Mutations in a minibinder directed at a bacterial nucleotidyltransferase

The starting design was a helical minibinder of 80 residues that sat with its third and fourth helices against a bacterial nucleotidyltransferase.

Target sequence: MDIAVNLVQAYLRVNGYLTITEFEVQRRRSDGTYETATDVDIIALRLPGQVYQGDPHEDPDCQMLLIRDEELRLGPDVIDVILGEVKEGQAEFNPGLKRHEVLHSVLRRLDWLYASPLDEVVDAVHRHGLSENPARGSGIVRTRLVAFGRSPKTDLHTISLTHVVETMLDYLYQFEDILRPATYKNPAPALLNLLVKTGFVIRKRD

Starting binder sequence: SYSDEYKNAKTPEEFIALLEKSKAELEKIAKANPGNKRIDFVLSRAKEKLARLKKDPDDIDKLLLDHLADLIDKIVKANQ

Predicted complex (target, then binder):
């Protein structure tokens, strides 16, 4: 797994997302064989409402160490679906992921979330990079393309890797006394946690 | 069209004015079509975006507003 993808996955997870990485979108060729049309770096889903956020220093009943990052524009009653591309350089999207047929293939697996026809969701994401639809049941499903990289290159929603790193470090420093040294099995958050636990102060240079 | 107007808007004040105009038109259409879930949904989203922008004028989500404008145009066209 790419280390930048692993880091972004960790960032989304501490913000309450369920994540899948390196998702292969297949298509059938005219000769009947199957090929990978594109890879989706991250598919992430966040359910609203019952995601407990707390500080166990003040609430012994805190069940999950979750944060609520402003860059994610989280809201009540919003089911948030992110189709994410991660670049160590400029934040941008693989042209293959923006294609209508690829978006349809990915999003049909999540059709059960939407009260709107799937084609309307796909069309909006294709045209605007974002769709907001009634959820099945109650609430809203927000479906969006999000680019992660060092600097923005696209008009789509972007989150800088600098911000991702800063957010993860703030989280690790805030909970340093209650996160065990072997908390993470994934390399990116594990290395950051090791540096924090061994007494390093990590700062972005100007 | 609303799509054009929202796309061309630049300042929080312009977006607030567009959202108030959109909300007023949607309220008239909703009154004429009671129980229409699509109209009610779009009206609720316009109200929510207006309230957020008034509270925090620097919090402009351009992609979301462009999408909302497209939904508003579809409703307005269908009810003319």
């Amino acid at each position: 797994m790419d280390i930048a993808v692993n880091l972004v996955q960790a960032y989304l997870r501490v913000n309450g997302y369920l994540t899948i990485t390196e998702f292969e979108v297949q298509r059938r060729r005219s000769d009947g064989t199957y090929e990978t049309a594109t890879d989706v770096d991250i598919i992430a889903l966040r359910l609203p409402g019952q995601v407990y956020q707390g500080d166990p220093h003040e609430d012994p009943d805190c069940q999950m160490l979750l944060i609520r990052d402003e860059e994610l524009r989280l809201g009540p009653d919003v089911i948030d679906v992110i189709l994410g591309e991660v670049k160590e350089g400029q934040a941008e999207f693989n042209p293959g992921l923006k294609r209508h047929e690829v978006l349809h293939s990915v999003l049909r697996r999540l059709d059960w979330l939407y009260a709107s026809p799937l084609d309307e969701v796909v069309d909006a994401v294709h045209r605007h990079g974002l769709s907001e639809n009634p959820a099945r049941g109650s609430g809203i499903v927000r479906t969006r393309l999000v680019a992660f990289g060092r600097s923005p290159k696209t008009d789509l929603h972007t989150i800088s890797l600098t911000h991702v790193v800063e957010t993860m470090l703030d989280y690790l420093y805030q909970f340093e006394d209650i996160l065990r040294p072997a908390t993470y099995k994934n390399p990116a958050p594990a290395l950051l946690n090791l540096l924090v636990k061994t007494g390093f102060v990590i700062r972005k240079r100007d | 069209s609303y799509s054009d107007e929202y796309k061309n808007a630049k300042t929080p004040e312009e977006f607030i004015a567009l959202l108030e105009k959109s909300k007023a038109e949607l309220e008239k259409i909703a009154k004429a079509n009671p129980g229409n879930k699509r109209i009610d949904f779009v009206l609720s989203r316009a109200k929510e975006k207006l309230a957020r922008l008034k509270k925090d004028p620097d919090d402009i989500d351009k992609l979301l507003l462009d999408h909302l404008a497209d939904l508003i145009d579809k409703i307005v066209k269908a009810n003319q």

On binder helix 3, Arg38 formed a salt bridge with target Glu120, Arg45 and Lys49 paired with target Glu132, and Phe41 lay across the target strand from Glu132 to Pro134. In the following binder loop, Asp59 and Asp61 met target Arg73. On helix 4, Leu63, Leu64 and His67 gathered around target Leu130, while Asp70 paired with target Arg127, which also lay near the like charge of binder Lys74. All structures and changes in binding described here were computed, and none was measured.

Candidate 1. The predicted effect of Asp61Gln on binding, judged against the starting design, was an improvement. This loop position rested against target Arg73 both before and after losing its negative charge, while binder His67 lost contact with target Leu130. The contacts did not explain the gain. Gln61 was carried forward.

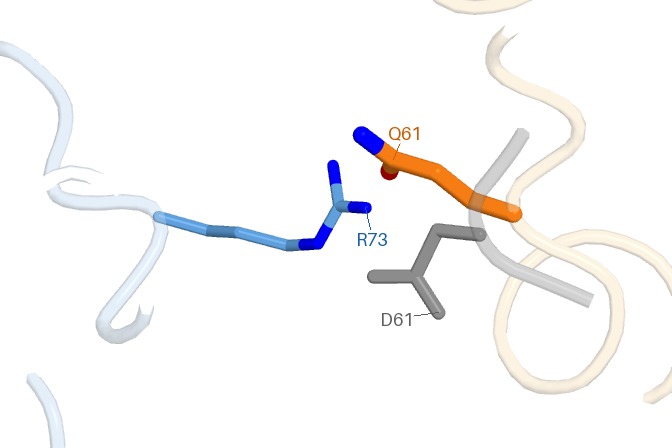
Asp61Gln beside target Arg73, with the old side chain in gray, the new one in orange and the target residue in blue. In every panel, a dashed line is a polar contact in that particular model; the text follows the consensus of the predictions, so the two can differ.

Candidate 2. Once His67Gln was introduced, the modelled interaction weakened greatly relative to the best design so far. On helix 4, His67 had lain against target His128, Ser131 and Glu132 and hydrogen-bonded to the Glu132 backbone. Glutamine can form similar bonds, but in this setting the binder could not be placed reliably.

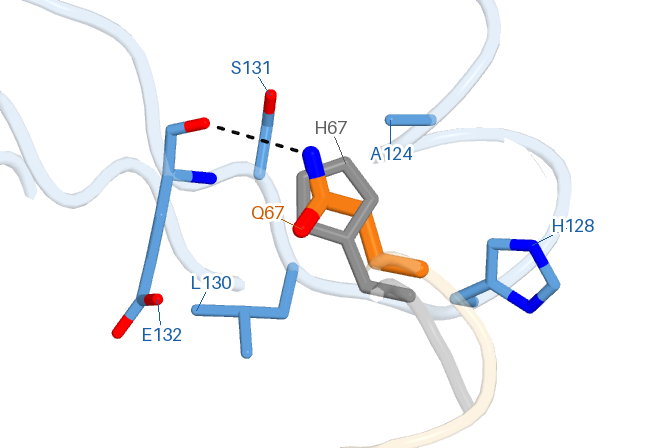
His67Gln with target Ala124, His128, Leu130, Ser131 and Glu132.

Candidate 3. With the binder carrying Ala32Lys + Lys49Tyr + Gln61Asp + His67Tyr, its predicted affinity fell. Tyr67 kept the backbone bond and extended to target Ala124 and Leu130. However, Tyr49 replaced the salt bridge to target Glu132 with a hydrogen bond, and Asp61 only grazed target Arg73 and His157. Position 32 stayed off the interface. The lost charge pair and the reversal at position 61 may have outweighed the added packing.

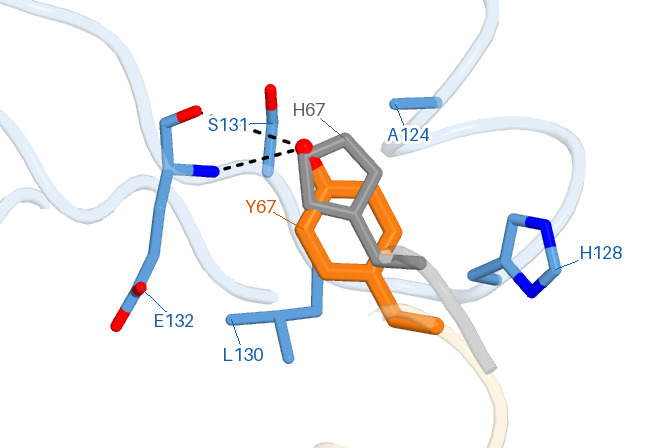
His67Tyr with target Ala124, His128, Leu130, Ser131 and Glu132.

Candidate 4. The computed effect of Asp59Glu + Leu63Asp + His67Ser + Asp70Glu on binding was a large reduction. No dependable arrangement of the complex emerged. Leu63 had covered target Leu130 and Leu156, a nonpolar patch ill suited to aspartate, and serine offered much less surface than His67. The acids paired with target Arg73 and Arg127 were also lengthened, so no single cause could be assigned.

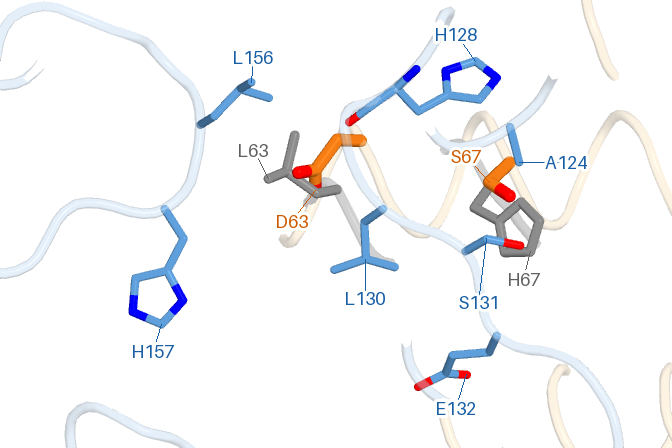
His67Ser and Leu63Asp with target residues including His128, Leu130, Glu132 and Leu156.

Candidate 5. After Lys7Glu was introduced, the predicted interaction weakened sharply. Lys7, on helix 1, had made no lasting contact with the target, yet reversing its charge left the binding mode uncertain. The contacts offered no explanation.

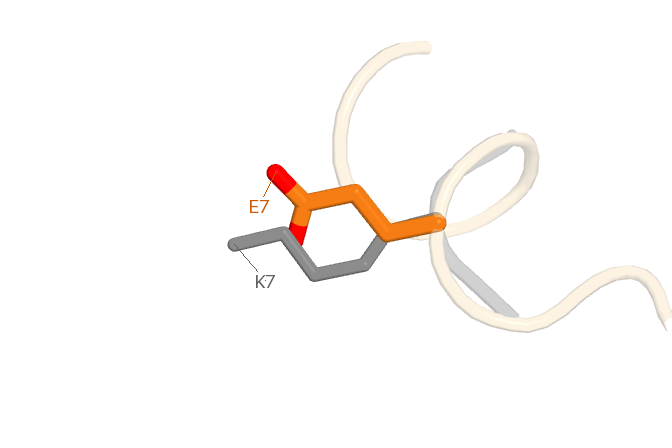
Lys7Glu laid onto the earlier design's pose, with no target residue near enough to be drawn.

Candidate 6. When the binder carried Asp66His, its expected affinity fell steeply. Asp66, on helix 4, had only brushed target His128, and the mutant had no well-defined position on the target. So light a contact did not account for the size of the loss.

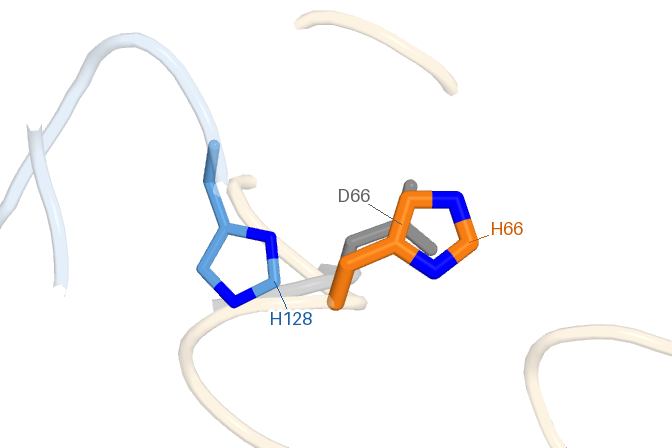
Asp66His beside target His128.

Candidate 7. The predicted effect of Arg45Ile + Leu63Pro + His67Tyr + Lys77Ala, judged against the best design so far, was a large reduction in binding. The complex could not be modelled with confidence. Isoleucine could not reproduce the salt bridge from Arg45 to target Glu132, a plausible cost, although the packing residues at 63 and 67 changed too. Lys77 had lain outside the interface.

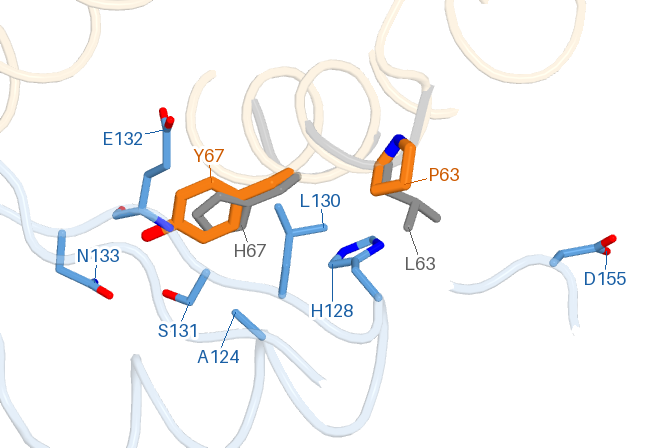
His67Tyr and Leu63Pro laid onto the earlier design's pose, with target residues including His128, Leu130, Glu132 and Asp155.

Candidate 8. Once Asn36Ser + Arg38Lys + Lys49Tyr + His67Tyr was introduced, the computed interaction weakened. Ser36 made no regular target contact, and Lys38 preserved the salt bridge to target Glu120. As in candidate 3, Tyr67 packed more broadly while Tyr49 offered target Glu132 only a hydrogen bond. The repetition suggested that the charge at 49 mattered, although the two tyrosines' effects were not separated.

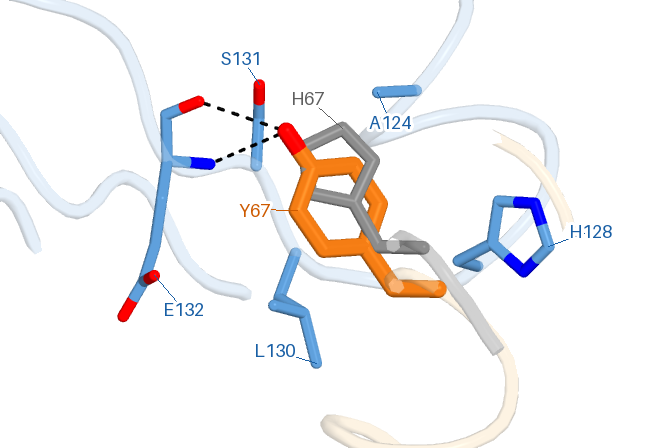
His67Tyr among target Ala124, His128, Leu130, Ser131 and Glu132.

Candidate 9. With Phe41Trp + Asp59Arg + Gln61Trp + His67Leu in the binder, predicted affinity dropped greatly. No reliable placement was found. Arg59 put a positive charge where aspartate had paired with target Arg73, the Leu67 side chain could not hydrogen-bond to the target backbone, and both tryptophans added bulk at contact sites. Any of these could have contributed.

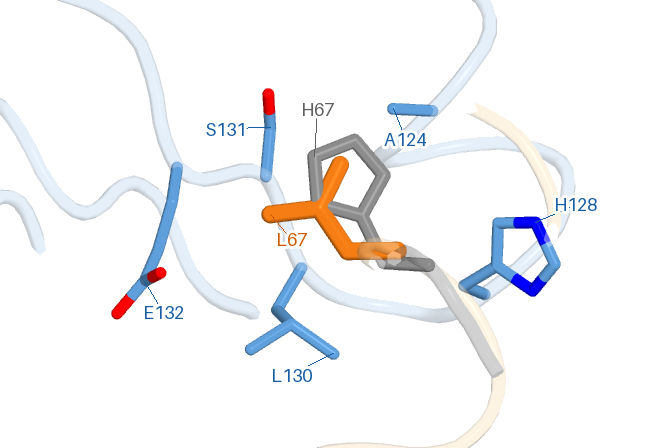
His67Leu laid onto the earlier design's pose, with target Ala124, His128, Leu130, Ser131 and Glu132.

Candidate 10. The modelled effect of Phe41Met on binding was a large reduction. The phenyl ring had rested on target Glu132, Asn133 and Pro134, and without it the binder's position became uncertain. A flat, rigid ring probably suited this stretch of strand better than a flexible chain did.

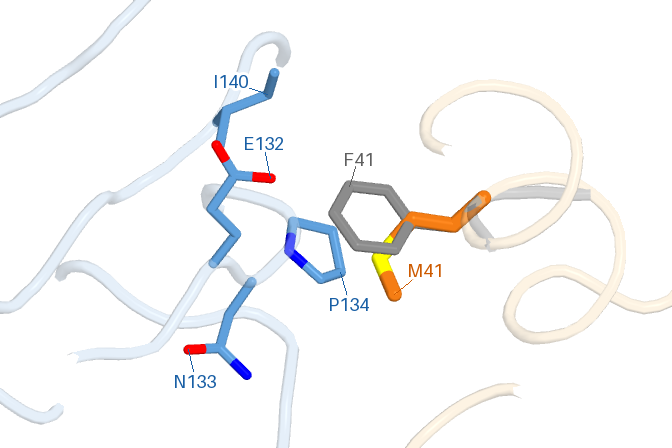
Phe41Met laid onto the earlier design's pose, with target Glu132, Asn133, Pro134 and Ile140.

Candidate 11. Once His67Met was introduced, the predicted interaction became far weaker. No trustworthy complex was obtained. Methionine has comparable bulk but no side-chain hydrogen-bond donor, so loss of the bond to the backbone of target Glu132 may have been part of the cost.

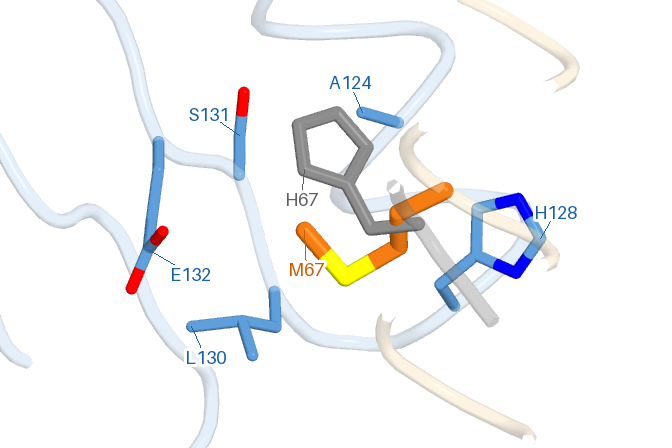
His67Met with target Ala124, His128, Leu130, Ser131 and Glu132.

Candidate 12. When the binder carried Leu63Pro + Leu64Ala + Asp66His + His67Gln, its predicted affinity rose. Pro63, near the start of helix 4 where proline is more easily tolerated, kept contact with target Leu156 but left Leu130. Ala64 kept target Leu130 but left Glu132. His66 now packed against target His128, Gln67 retained the bond to the Glu132 backbone, and binder Lys74 gained a salt bridge to target Glu120. Asp66His and His67Gln had each been very unfavorable alone, so the smaller residues at 63 and 64 may have let the helix settle differently. All four mutations were carried forward, with none individually credited.

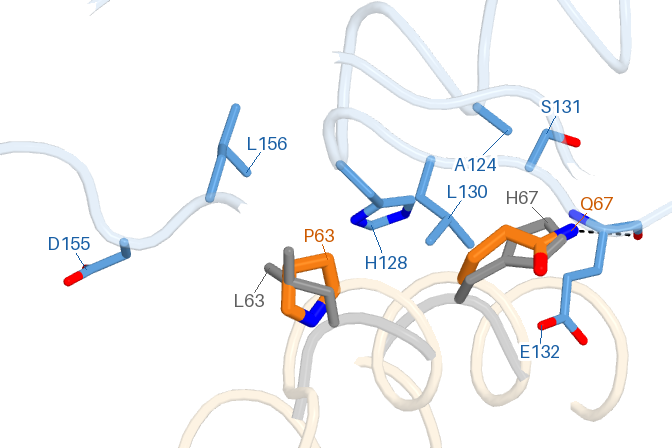
His67Gln and Leu63Pro with target residues including His128, Ser131, Glu132 and Leu156.

Candidate 13. The computed effect of Lys49Met + Asp59Glu + Gln61Val + Lys74Arg, judged against the best design so far, was a large reduction in binding. Met49 only skimmed target Glu132, as Glu59 and Val61 did target Arg73. Arg74 gave up target Glu120 and lay near the like charge of Arg127. Binder Gln67 gained a hydrogen bond to target Ser131, while binder Ala64 left target Leu130. The lost salt bridges probably dominated.

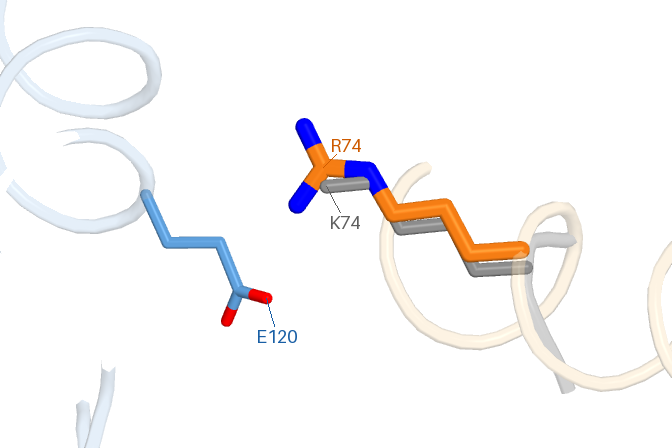
Lys74Arg with target Glu120.

Candidate 14. After Lys37Ser + Phe41Leu + Arg45Ile + Lys77Ser was introduced, the modelled interaction weakened greatly. The binding mode was unresolved. Neither lysine had consistently touched the target, so the likelier causes were removal of the Phe41 ring and of Arg45, which had paired with target Glu132 and leaned on Ile140.

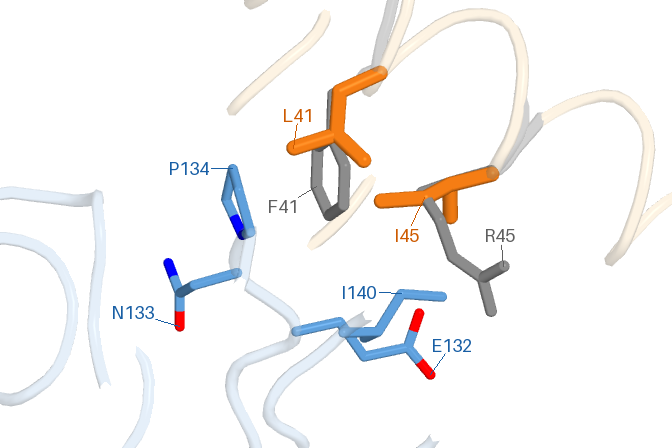
Phe41Leu and Arg45Ile laid onto the earlier design's pose, with target Glu132, Asn133, Pro134 and Ile140.

Candidate 15. With the binder carrying Lys49His, its expected affinity fell. The salt bridge to target Glu132 became a hydrogen bond. Histidine is shorter than lysine and mostly neutral, so this single mutation supported the inference that a positive charge was preferred here.

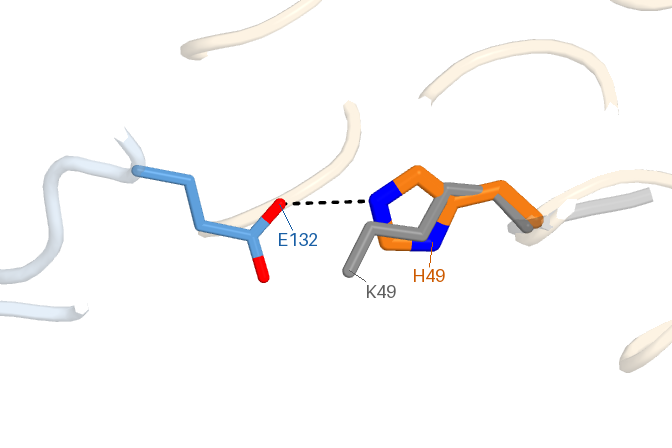
Lys49His beside target Glu132.

Candidate 16. The predicted effect of Lys49Gly + Ala64Leu + Asp70Glu + Leu71Val on binding was a large reduction. Leu64 regained contact with target Glu132, and Glu70 kept the links to target Arg127 and His128, but Gly49 and Val71 no longer engaged the target. Elsewhere in the binder, His66 lost its packing, Gln67 its backbone bond and Lys74 its salt bridge. A shift of helix 4 may have compounded the missing charge at 49.

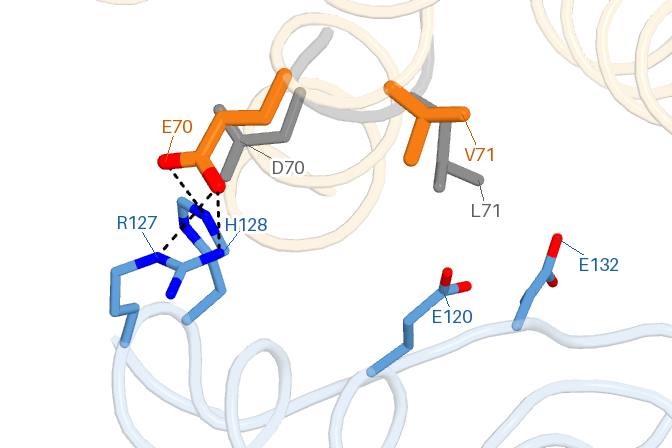
Asp70Glu and Leu71Val with target Glu120, Arg127, His128 and Glu132.

Candidate 17. Once Leu71Gln was introduced, the computed interaction strengthened. On helix 4, Leu71 had scarcely reached target Glu120 and Glu132, whereas glutamine hydrogen-bonded to the Glu132 backbone. Binder Phe41 also gained contact with target Ile140, and binder Gln67 with target Leu130. The amide probably satisfied an exposed backbone group that leucine could not. Gln71 was retained.

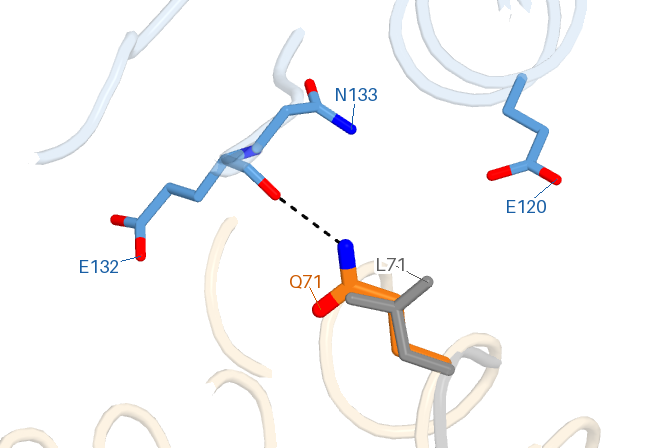
Leu71Gln with target Glu120, Glu132 and Asn133.

Candidate 17 was the best design overall, combining Asp61Gln + Leu63Pro + Leu64Ala + Asp66His + His67Gln + Leu71Gln. It was predicted to bind far better than the starting design, and its interface was modelled with confidence.

Final binder sequence: SYSDEYKNAKTPEEFIALLEKSKAELEKIAKANPGNKRIDFVLSRAKEKLARLKKDPDDIQKPALHQLADQIDKIVKANQ

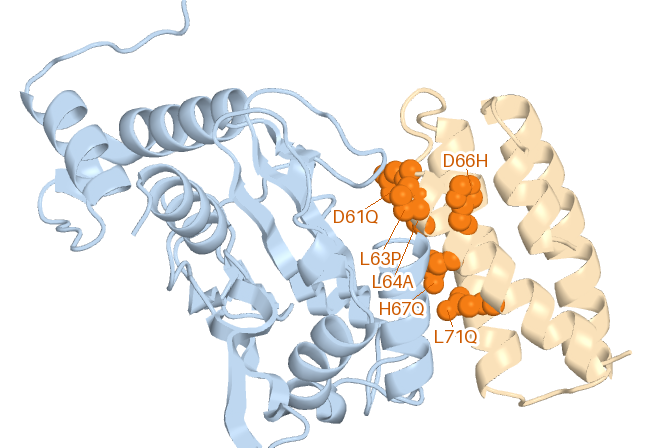
The final complex, with the target in pale blue, the binder in pale orange and side chains that differ from the start as orange spheres.

The predictions favored a binder built around the target strand at Glu132, with an aromatic ring at binder position 41, positive side chains at 45 and 49, and glutamines at 67 and 71 bonding to the target backbone. Around this center, they favored keeping binder Arg38, Asp59 and Asp70 opposite target Glu120, Arg73 and Arg127, respectively, and placing glutamine at 61. Compact nonpolar residues at 63 and 64, facing the target leucines, were favored as a set with His66 and Gln67. The predictions argued against making either of those last two mutations alone, removing the charge at 49, replacing Phe41, or putting a nonpolar side chain at 67.